Antibody Fv design against an FCD domain-containing protein

The target, an FCD domain-containing protein: MNAQAMLGVIHAQELLMVSLIRAMPPDDRRKVADEFQQQVELAEAPHLSSGHDREVADAFRAHIRKLSILLASLS

The starting Fv, with heavy (HC) and light (LC) chains each numbered sequentially: VH: QVQLVQSGGGLVKPGGSLRLSCAASGFTSSFYWWSWIRQAPGKGLEWVSDILGDGSRTEYADFVKGRLTISRDNVKNSMYLHMNSLRVEDTAVYYCARFLTTDFVWGQGTLVTVSA VL: EIVMTQSPGTLSLSPGETATLSCRASQMDIFALMAWYQQRRGQAPRLLIYGPSNRATDTPDRFRGSGSGTDFILTISRLEPEDFAVYYCQYIDDTLQTFGQGTKLEIK

Structure prediction before any mutation:
Amino acid sequence: MNAQAMLGVIHAQELLMVSLIRAMPPDDRRKVADEFQQQVELAEAPHLSSGHDREVADAFRAHIRKLSILLASLS
Amino acid sequence: QVQLVQSGGGLVKPGGSLRLSCAASGFTSSFYWWSWIRQAPGKGLEWVSDILGDGSRTEYADFVKGRLTISRDNVKNSMYLHMNSLRVEDTAVYYCARFLTTDFVWGQGTLVTVSA
Amino acid sequence: EIVMTQSPGTLSLSPGETATLSCRASQMDIFALMAWYQQRRGQAPRLLIYGPSNRATDTPDRFRGSGSGTDFILTISRLEPEDFAVYYCQYIDDTLQTFGQGTKLEIK
Repeated sequence: MNAQAMLGVIHAQELLMVSLIRAMPPDDRRKVADEFQQQVELAEAPHLSSGHDREVADAFRAHIRKLSILLASLS
Repeated sequence: QVQLVQSGGGLVKPGGSLRLSCAASGFTSSFYWWSWIRQAPGKGLEWVSDILGDGSRTEYADFVKGRLTISRDNVKNSMYLHMNSLRVEDTAVYYCARFLTTDFVWGQGTLVTVSA
Repeated sequence: EIVMTQSPGTLSLSPGETATLSCRASQMDIFALMAWYQQRRGQAPRLLIYGPSNRATDTPDRFRGSGSGTDFILTISRLEPEDFAVYYCQYIDDTLQTFGQGTKLEIK
């Protein structure tokens, strides 16, 4: 799968996430954002910080910012 | 709650250099983004730079032009702004901040004065 | 280039009145966030609202954010003496941030 095809998969998944969040009442959207915040903080657990491909880990952390903003904007 | 404690400001002459420091008082995830924001006397807030908590990605405002460099020291849980070739117009209070999703924290500010 | 435009520049009101502050983004989508800050004289900025309407921790209920698309409003009901300050709106996305020029809310 090339980079352009992968970008298409990411966009399709983002569309699904937006649809799910917008179907929720506002209070539930805020709960999802708070839960995401907690799960991101748990991702610092030792098994996530040990021995993974550096490039994959960097991309994961950078994409978390985009998702964090998306959740806050839809709340 | 995490607190951000700033240091390293002061008075310098044009062309001089300074390093500003911002230390977090408690645990902070490598997923947080850290920012420098400045405010010239009597003026508004101006974004300077961002760094991802593990130091792997940086962003700069266009006006920076390589004179100001952001960095992280994850062991010391600290962020720095390395300031070179300072100009009078760089005189400002410099704030550090960090954020993720719904969690925003600001430091107390550090004054930098560039004066002949 | 992203520009956040605030209006009015200065708003003069009395305690007990309602303030309405506007912020317009040159562009905005769901991949960007706006926020409102209060800055009292001599202090660091304080987050009031993130997203169009979510109050930050310790933001009094009299502060309400609203808006959609590119147009955002901060409403401050029943103005208290400590509310007379400068207010900034902020744009954030995954690559940059920018601030509006500020609205000074001053006592009439």

All structures and binding changes here are computational predictions, not observations.

The first design combines HC D54Q, LC A32I, LC Y50V and LC D93F. HC D54 pairs with target R61, and LC D93 makes a backbone hydrogen bond to target R65. LC A32 grazes I69 and S73, and LC Y50 grazes A72 (residues without a chain label are always the target's). The predicted call is much reduced binding, so the start remains the incumbent. No reliable complex emerges; losing the salt bridge may contribute.

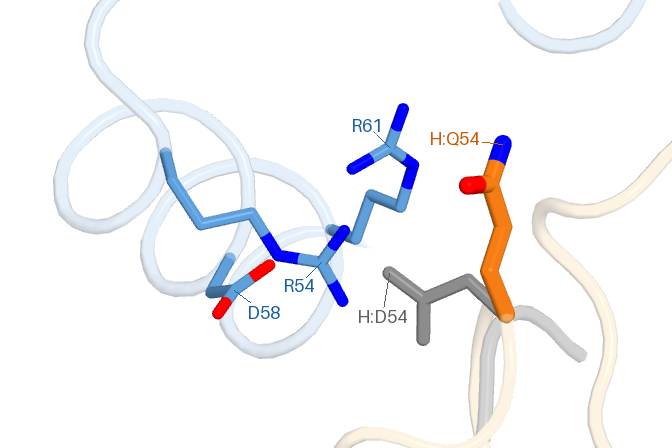
HC D54Q overlaid on the earlier pose near target R54, D58 and R61, with the old side chain gray, the new one orange and the target blue. Dashes in these pictures mark polar contacts in a single prediction; the text goes by what most predictions agree on, which may be fewer bonds.

Next come HC D54L, HC S56D and LC L33E, replacing residues that respectively pair with R61, brush D58 and rest against A72. These swaps are expected to weaken binding. The pose is uncertain, but shifting an acid away from R61 and toward D58 could trade attraction for repulsion.

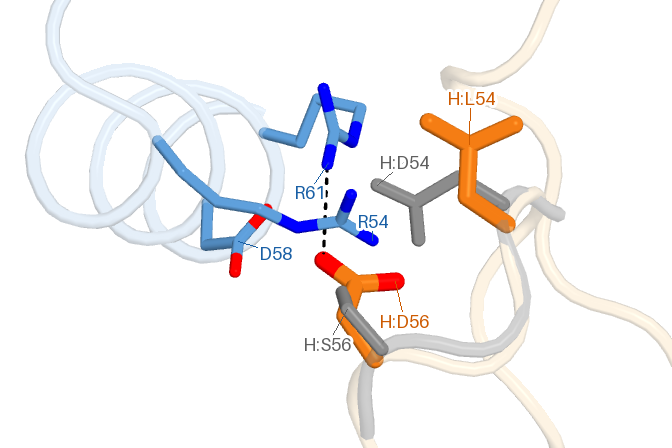
HC D54L and HC S56D beside target R54, D58 and R61.

HC L52D, HC R57L, HC T101Y and HC T102R arrive together. HC L52 lies against R61, HC R57 grazes A62, HC T101 touches A33 and hydrogen-bonds to Q37 and S68, and HC T102 hydrogen-bonds to D34. Against the incumbent, this design wins on predicted affinity and takes its place.

HC D52 now forms a salt bridge with R61, as HC R102 does with D34. HC Y101 spreads across A33, D34, Q37 and A72, while HC L57 meets D58 and A62. Matching charges on both target helices plausibly helps, though no swap can be credited alone.

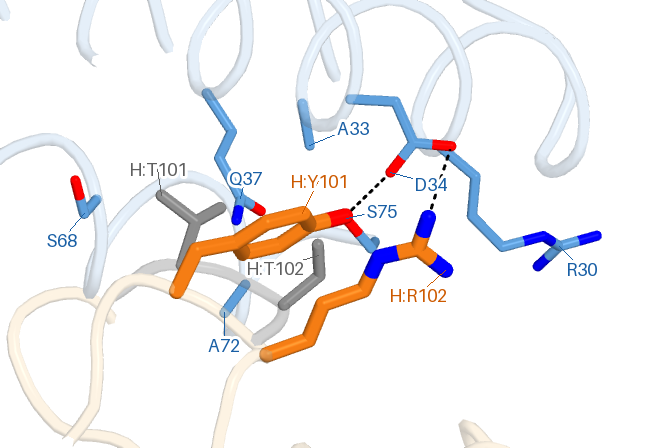
HC T101Y and HC T102R near target A33, D34, Q37, S68 and A72.

HC Y101H alters that tyrosine, alongside LC I30V and LC F31S. LC I30 sits against V18, L70 and L74, and LC F31 against K66 and L70. Were the binder to take these on, the predicted result would be a large loss of binding. There is no dependable pose, but all three side chains shrink, probably covering less nonpolar surface.

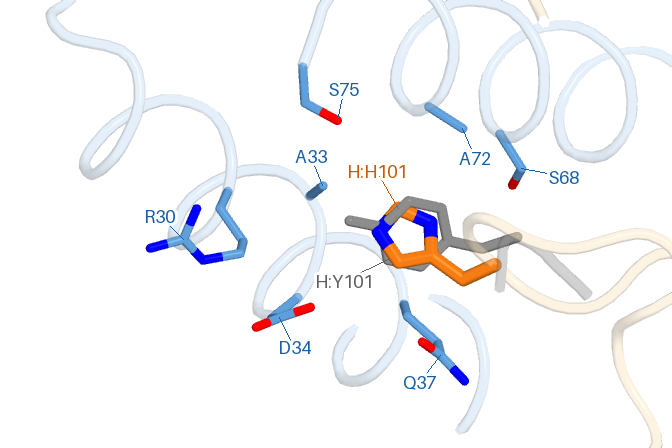
HC Y101H near target A33, D34, Q37 and A72.

The next design carries HC S30D, LC F31W and LC L33Y. In the incumbent, HC S30 only skims R61, LC F31 covers K66 and L70, and LC L33 touches A72. The model makes this a tighter binder, and it becomes the incumbent.

LC W31 keeps the old contacts and reaches E14, while LC Y33 spans I69, A72 and S73. LC A32 gains a backbone hydrogen bond to S73, although LC I30 leaves V18. Since HC D30 still hardly meets R61, the larger aromatics are the likelier explanation.

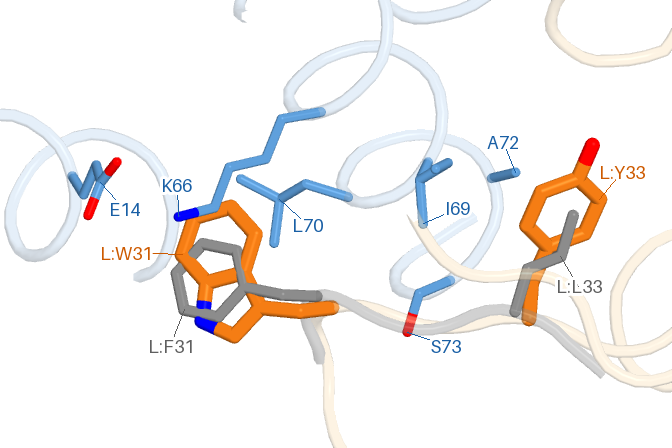
LC F31W and LC L33Y among target E14, K66, I69, L70, A72 and S73.

HC L57D and LC N54E replace a leucine lying on D58 and A62 and an asparagine hydrogen-bonded to R30. The computed call is weakened binding relative to the incumbent. LC E54 gains a salt bridge to R30 and touches S75, but HC D57 disengages and HC Y101 loses D34. An acid probably suits the neighborhood of D58 poorly, and the new ion pair apparently cannot cover the losses.

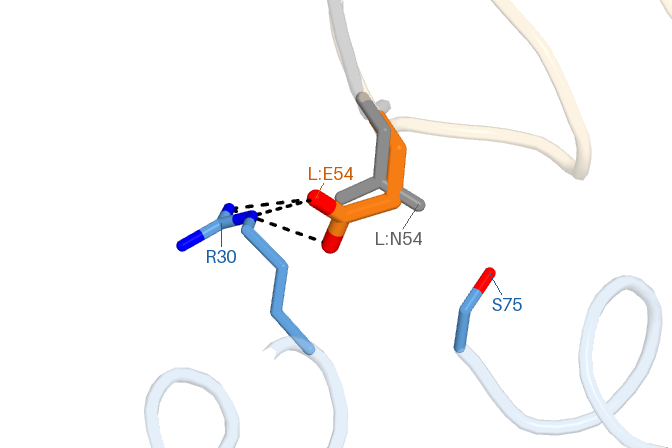
LC N54E beside target R30 and S75.

Now consider HC W33L, HC Y101F and LC A32Y. HC W33 leans on R65, HC Y101 hydrogen-bonds to D34, and LC A32 has its backbone bond to S73. The prediction is sharply reduced binding, with no trustworthy pose. Phenylalanine lacks the hydroxyl for D34, and leucine offers arginine no aromatic face; either could matter.

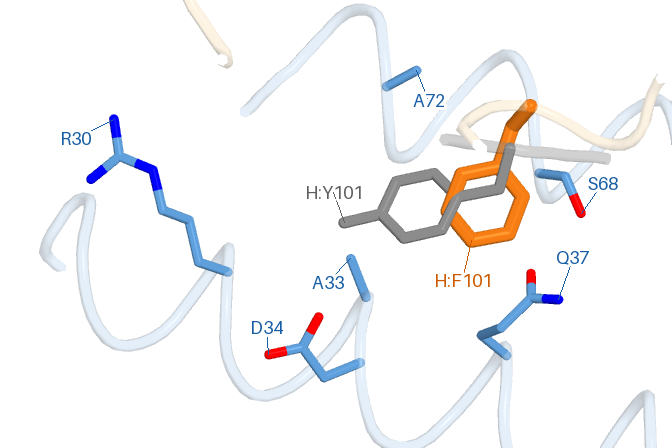
HC Y101F near target A33, D34, Q37 and A72.

HC S56K and LC A32H change a serine at the fringe of R54, D58 and R61 and the alanine bonded to S73. The pair is expected to weaken binding greatly. Placement is uncertain, but lysine may be repelled by the arginines, or histidine may crowd the helix.

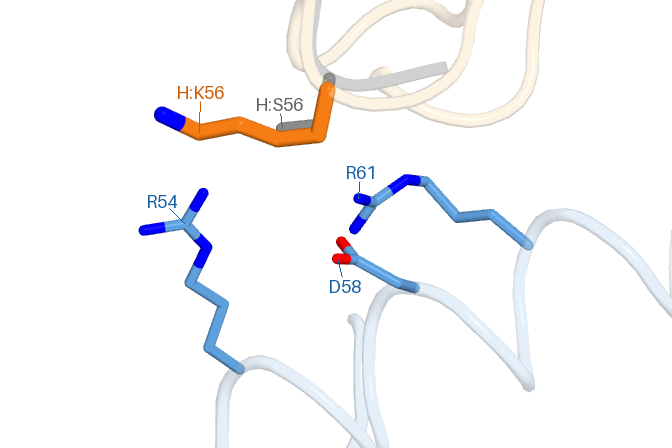
HC S56K beside target R54, D58 and R61.

HC Y101R replaces the ring over A33, D34, Q37 and A72, while LC D94E lengthens an acid that grazes R65, K66 and I69. Against the incumbent, this design loses heavily on predicted affinity. Both charges look complementary to their surroundings, and without a credible complex the contacts offer no explanation.

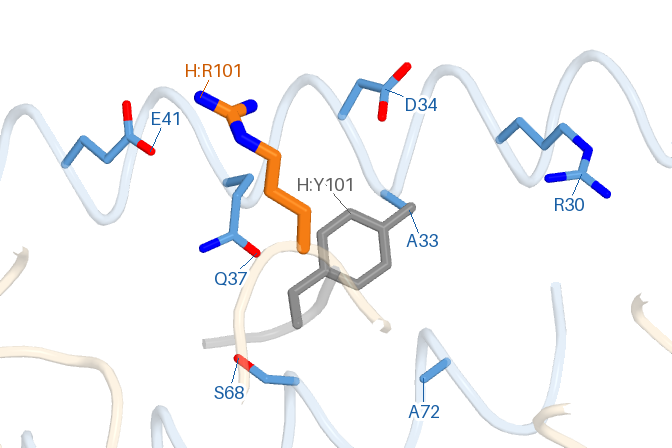
HC Y101R near target R30, D34, Q37 and E41.

HC Y101D puts the opposite charge at that site, together with HC D54S, where the aspartate bridges to R54 and R61. With these swaps, modelled binding would fall steeply. The pose is unresolved, but serine cannot keep those salt bridges, and HC D101 could repel D34.

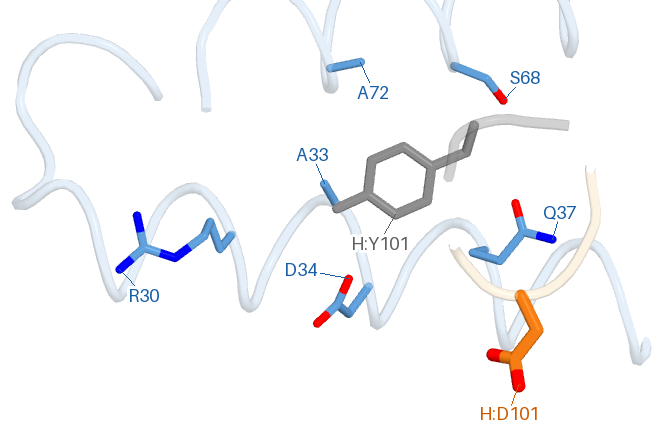
HC Y101D overlaid on the earlier pose near target A33, D34, Q37 and A72.

HC D54G changes the same bridging aspartate, joined by LC I30F and LC G51D. LC I30 nestles against L70 and L74, and LC G51 skims A72. The combination is predicted to make a far looser binder. No clear pose results, though lost charge pairing and added light-chain bulk are both reasonable suspects.

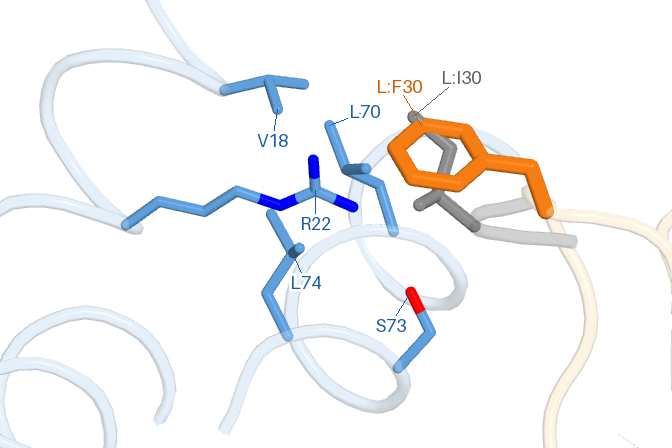
LC I30F among target V18, R22, L70, S73 and L74.

HC W34Y and LC D93S replace a tryptophan with no lasting target contact and an aspartate that now only brushes R65 and I69. The computed call is improved binding, making this the incumbent. Neither new residue engages the target more than before. Elsewhere, HC F27 meets E41 and LC D94 gains a backbone hydrogen bond to R65, while HC Y32 loses its bond to Q37 and HC L100 leaves S68. The loops may settle differently, but direct contacts do not explain the gain.

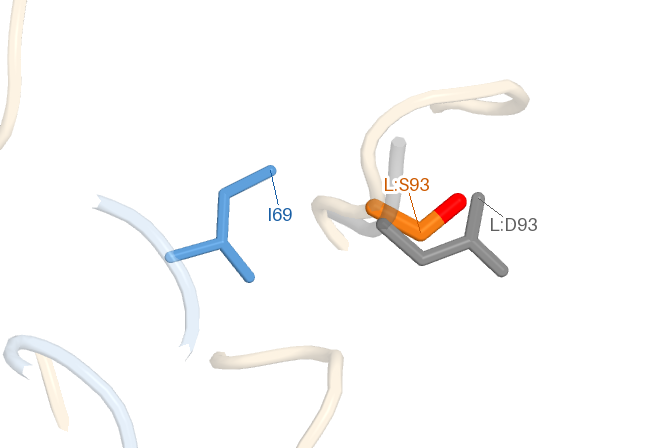
LC D93S beside target I69.

Take next HC W33E, HC R102Y, LC I92V and LC S93L. HC W33 lies against R65 and HC R102 pairs with D34, while both light-chain residues graze I69. The predicted call is greatly reduced binding. No convincing complex forms, perhaps because the aromatic contact and the salt bridge go at once.

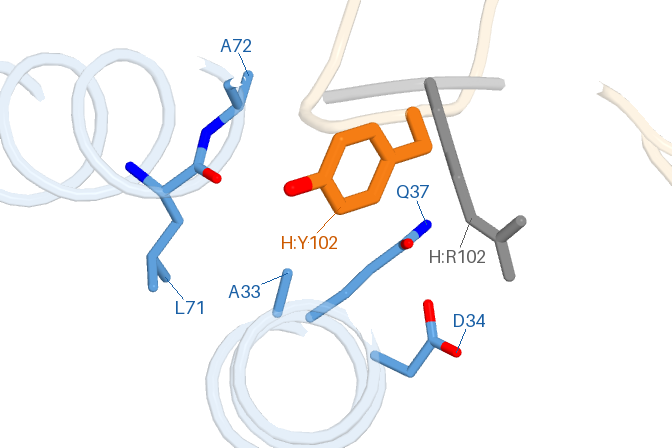
HC R102Y near target A33, D34, Q37, L71 and A72.

HC S29N and HC F31E share a loop. The serine skims V40 and E41, whereas the phenylalanine sits among V40, A43, E44, F60, R61 and I64. These swaps are expected to weaken binding severely. HC E31 touches only V40 and E41, bringing like charges together. Putting a carboxylate in this largely nonpolar pocket is probably the main cost.

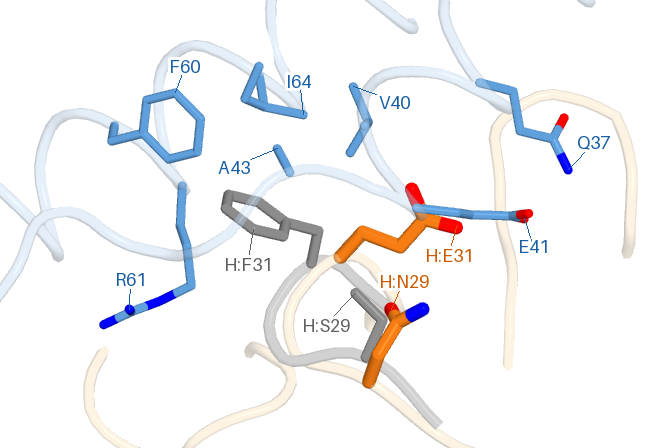
HC F31E and HC S29N near target V40, E41, A43, F60 and I64.

HC F31L changes the same pocket residue, and HC S56L replaces the serine bordering D58 and R61. Against the incumbent, this design loses on predicted affinity. HC L31 keeps much of the pocket and adds A45 but gives up E44 and I64, while HC L56 meets R54 and D58. The milder loss suggests leucine substitutes for the ring better than glutamate does, although the accompanying swaps differ.

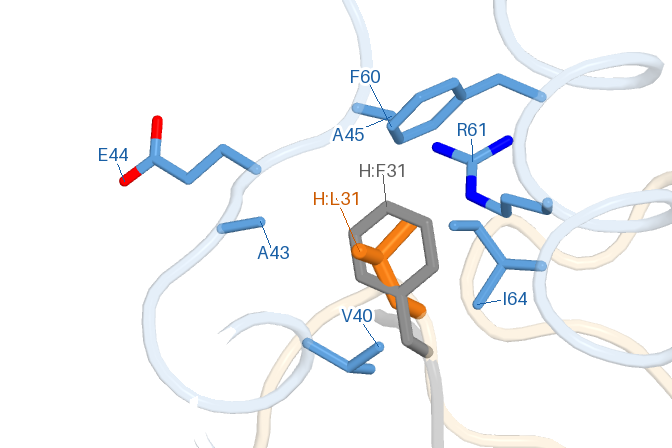
HC F31L among target V40, A43, E44, A45, F60, R61 and I64.

HC D52I, LC I30P and LC D94A replace, in order, a salt bridge partner of R61, the side chain on L70 and L74, and a residue backbone-bonded to R65. Adopting them would bring a large predicted loss of binding. HC I52 still touches R61 and both light-chain positions keep their backbone bonds, but the ion pair and the leucine contacts disappear, which probably accounts for much of the drop.

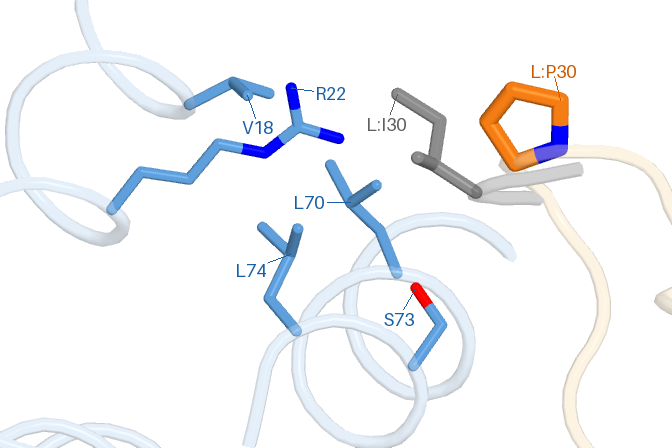
LC I30P among target V18, R22, L70, S73 and L74.

Another design combines HC Y32W, HC D50S and HC L100I. HC Y32 rests on E41, HC D50 pairs with R65, and HC L100 covers Q37, V40 and E41. The model makes this a much looser binder than the incumbent. HC W32 reaches Q37, V40, R65 and S68, but HC S50 loses contact and HC I100 keeps only Q37. The bigger ring seemingly cannot replace the salt bridge and the leucine's fit.

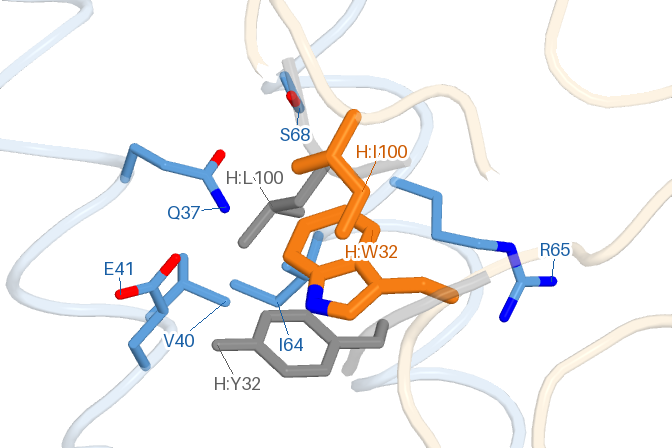
HC Y32W and HC L100I near target Q37, V40, E41, R65 and S68.

The best design overall carries HC S30D, HC W34Y, HC L52D, HC R57L, HC T101Y, HC T102R, LC F31W, LC L33Y and LC D93S, and is predicted to bind far better than the start.

Its sequence: VH: QVQLVQSGGGLVKPGGSLRLSCAASGFTSDFYWYSWIRQAPGKGLEWVSDIDGDGSLTEYADFVKGRLTISRDNVKNSMYLHMNSLRVEDTAVYYCARFLYRDFVWGQGTLVTVSA VL: EIVMTQSPGTLSLSPGETATLSCRASQMDIWAYMAWYQQRRGQAPRLLIYGPSNRATDTPDRFRGSGSGTDFILTISRLEPEDFAVYYCQYISDTLQTFGQGTKLEIK

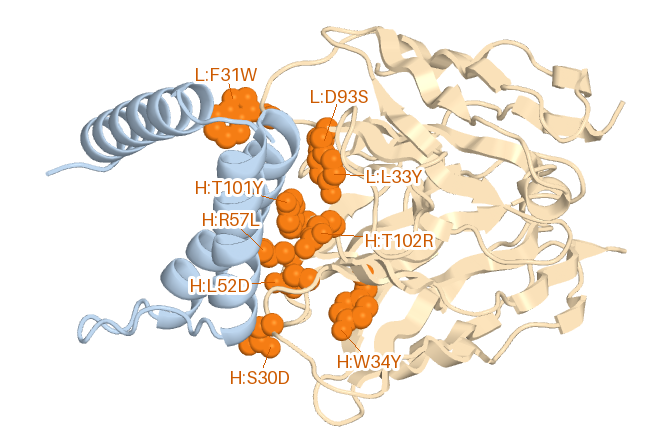
The final complex, with the target pale blue, the binder pale orange and side chains that differ from the start as orange spheres.

The predictions favor a binder that matches this target's charges locally: acids at HC 50 for R65 and at HC 52 and HC 54 for R61, and arginine at HC 102 for D34. They also favor broad packing, with phenylalanine at HC 31 in the V40, F60 and I64 pocket, tryptophan at HC 33 against R65, tyrosine at HC 101, and leucines at HC 57 and HC 100. Along the helix from K66 to L74, the preferred set is LC I30, LC W31 and LC Y33, with LC A32 left small.

Because the swaps come in groups, each preference is an inference. Taken together, the predictions argue against removing those salt bridges, shrinking the interface aromatics, placing an acid at HC 31 or HC 57, or putting either charge at HC 101.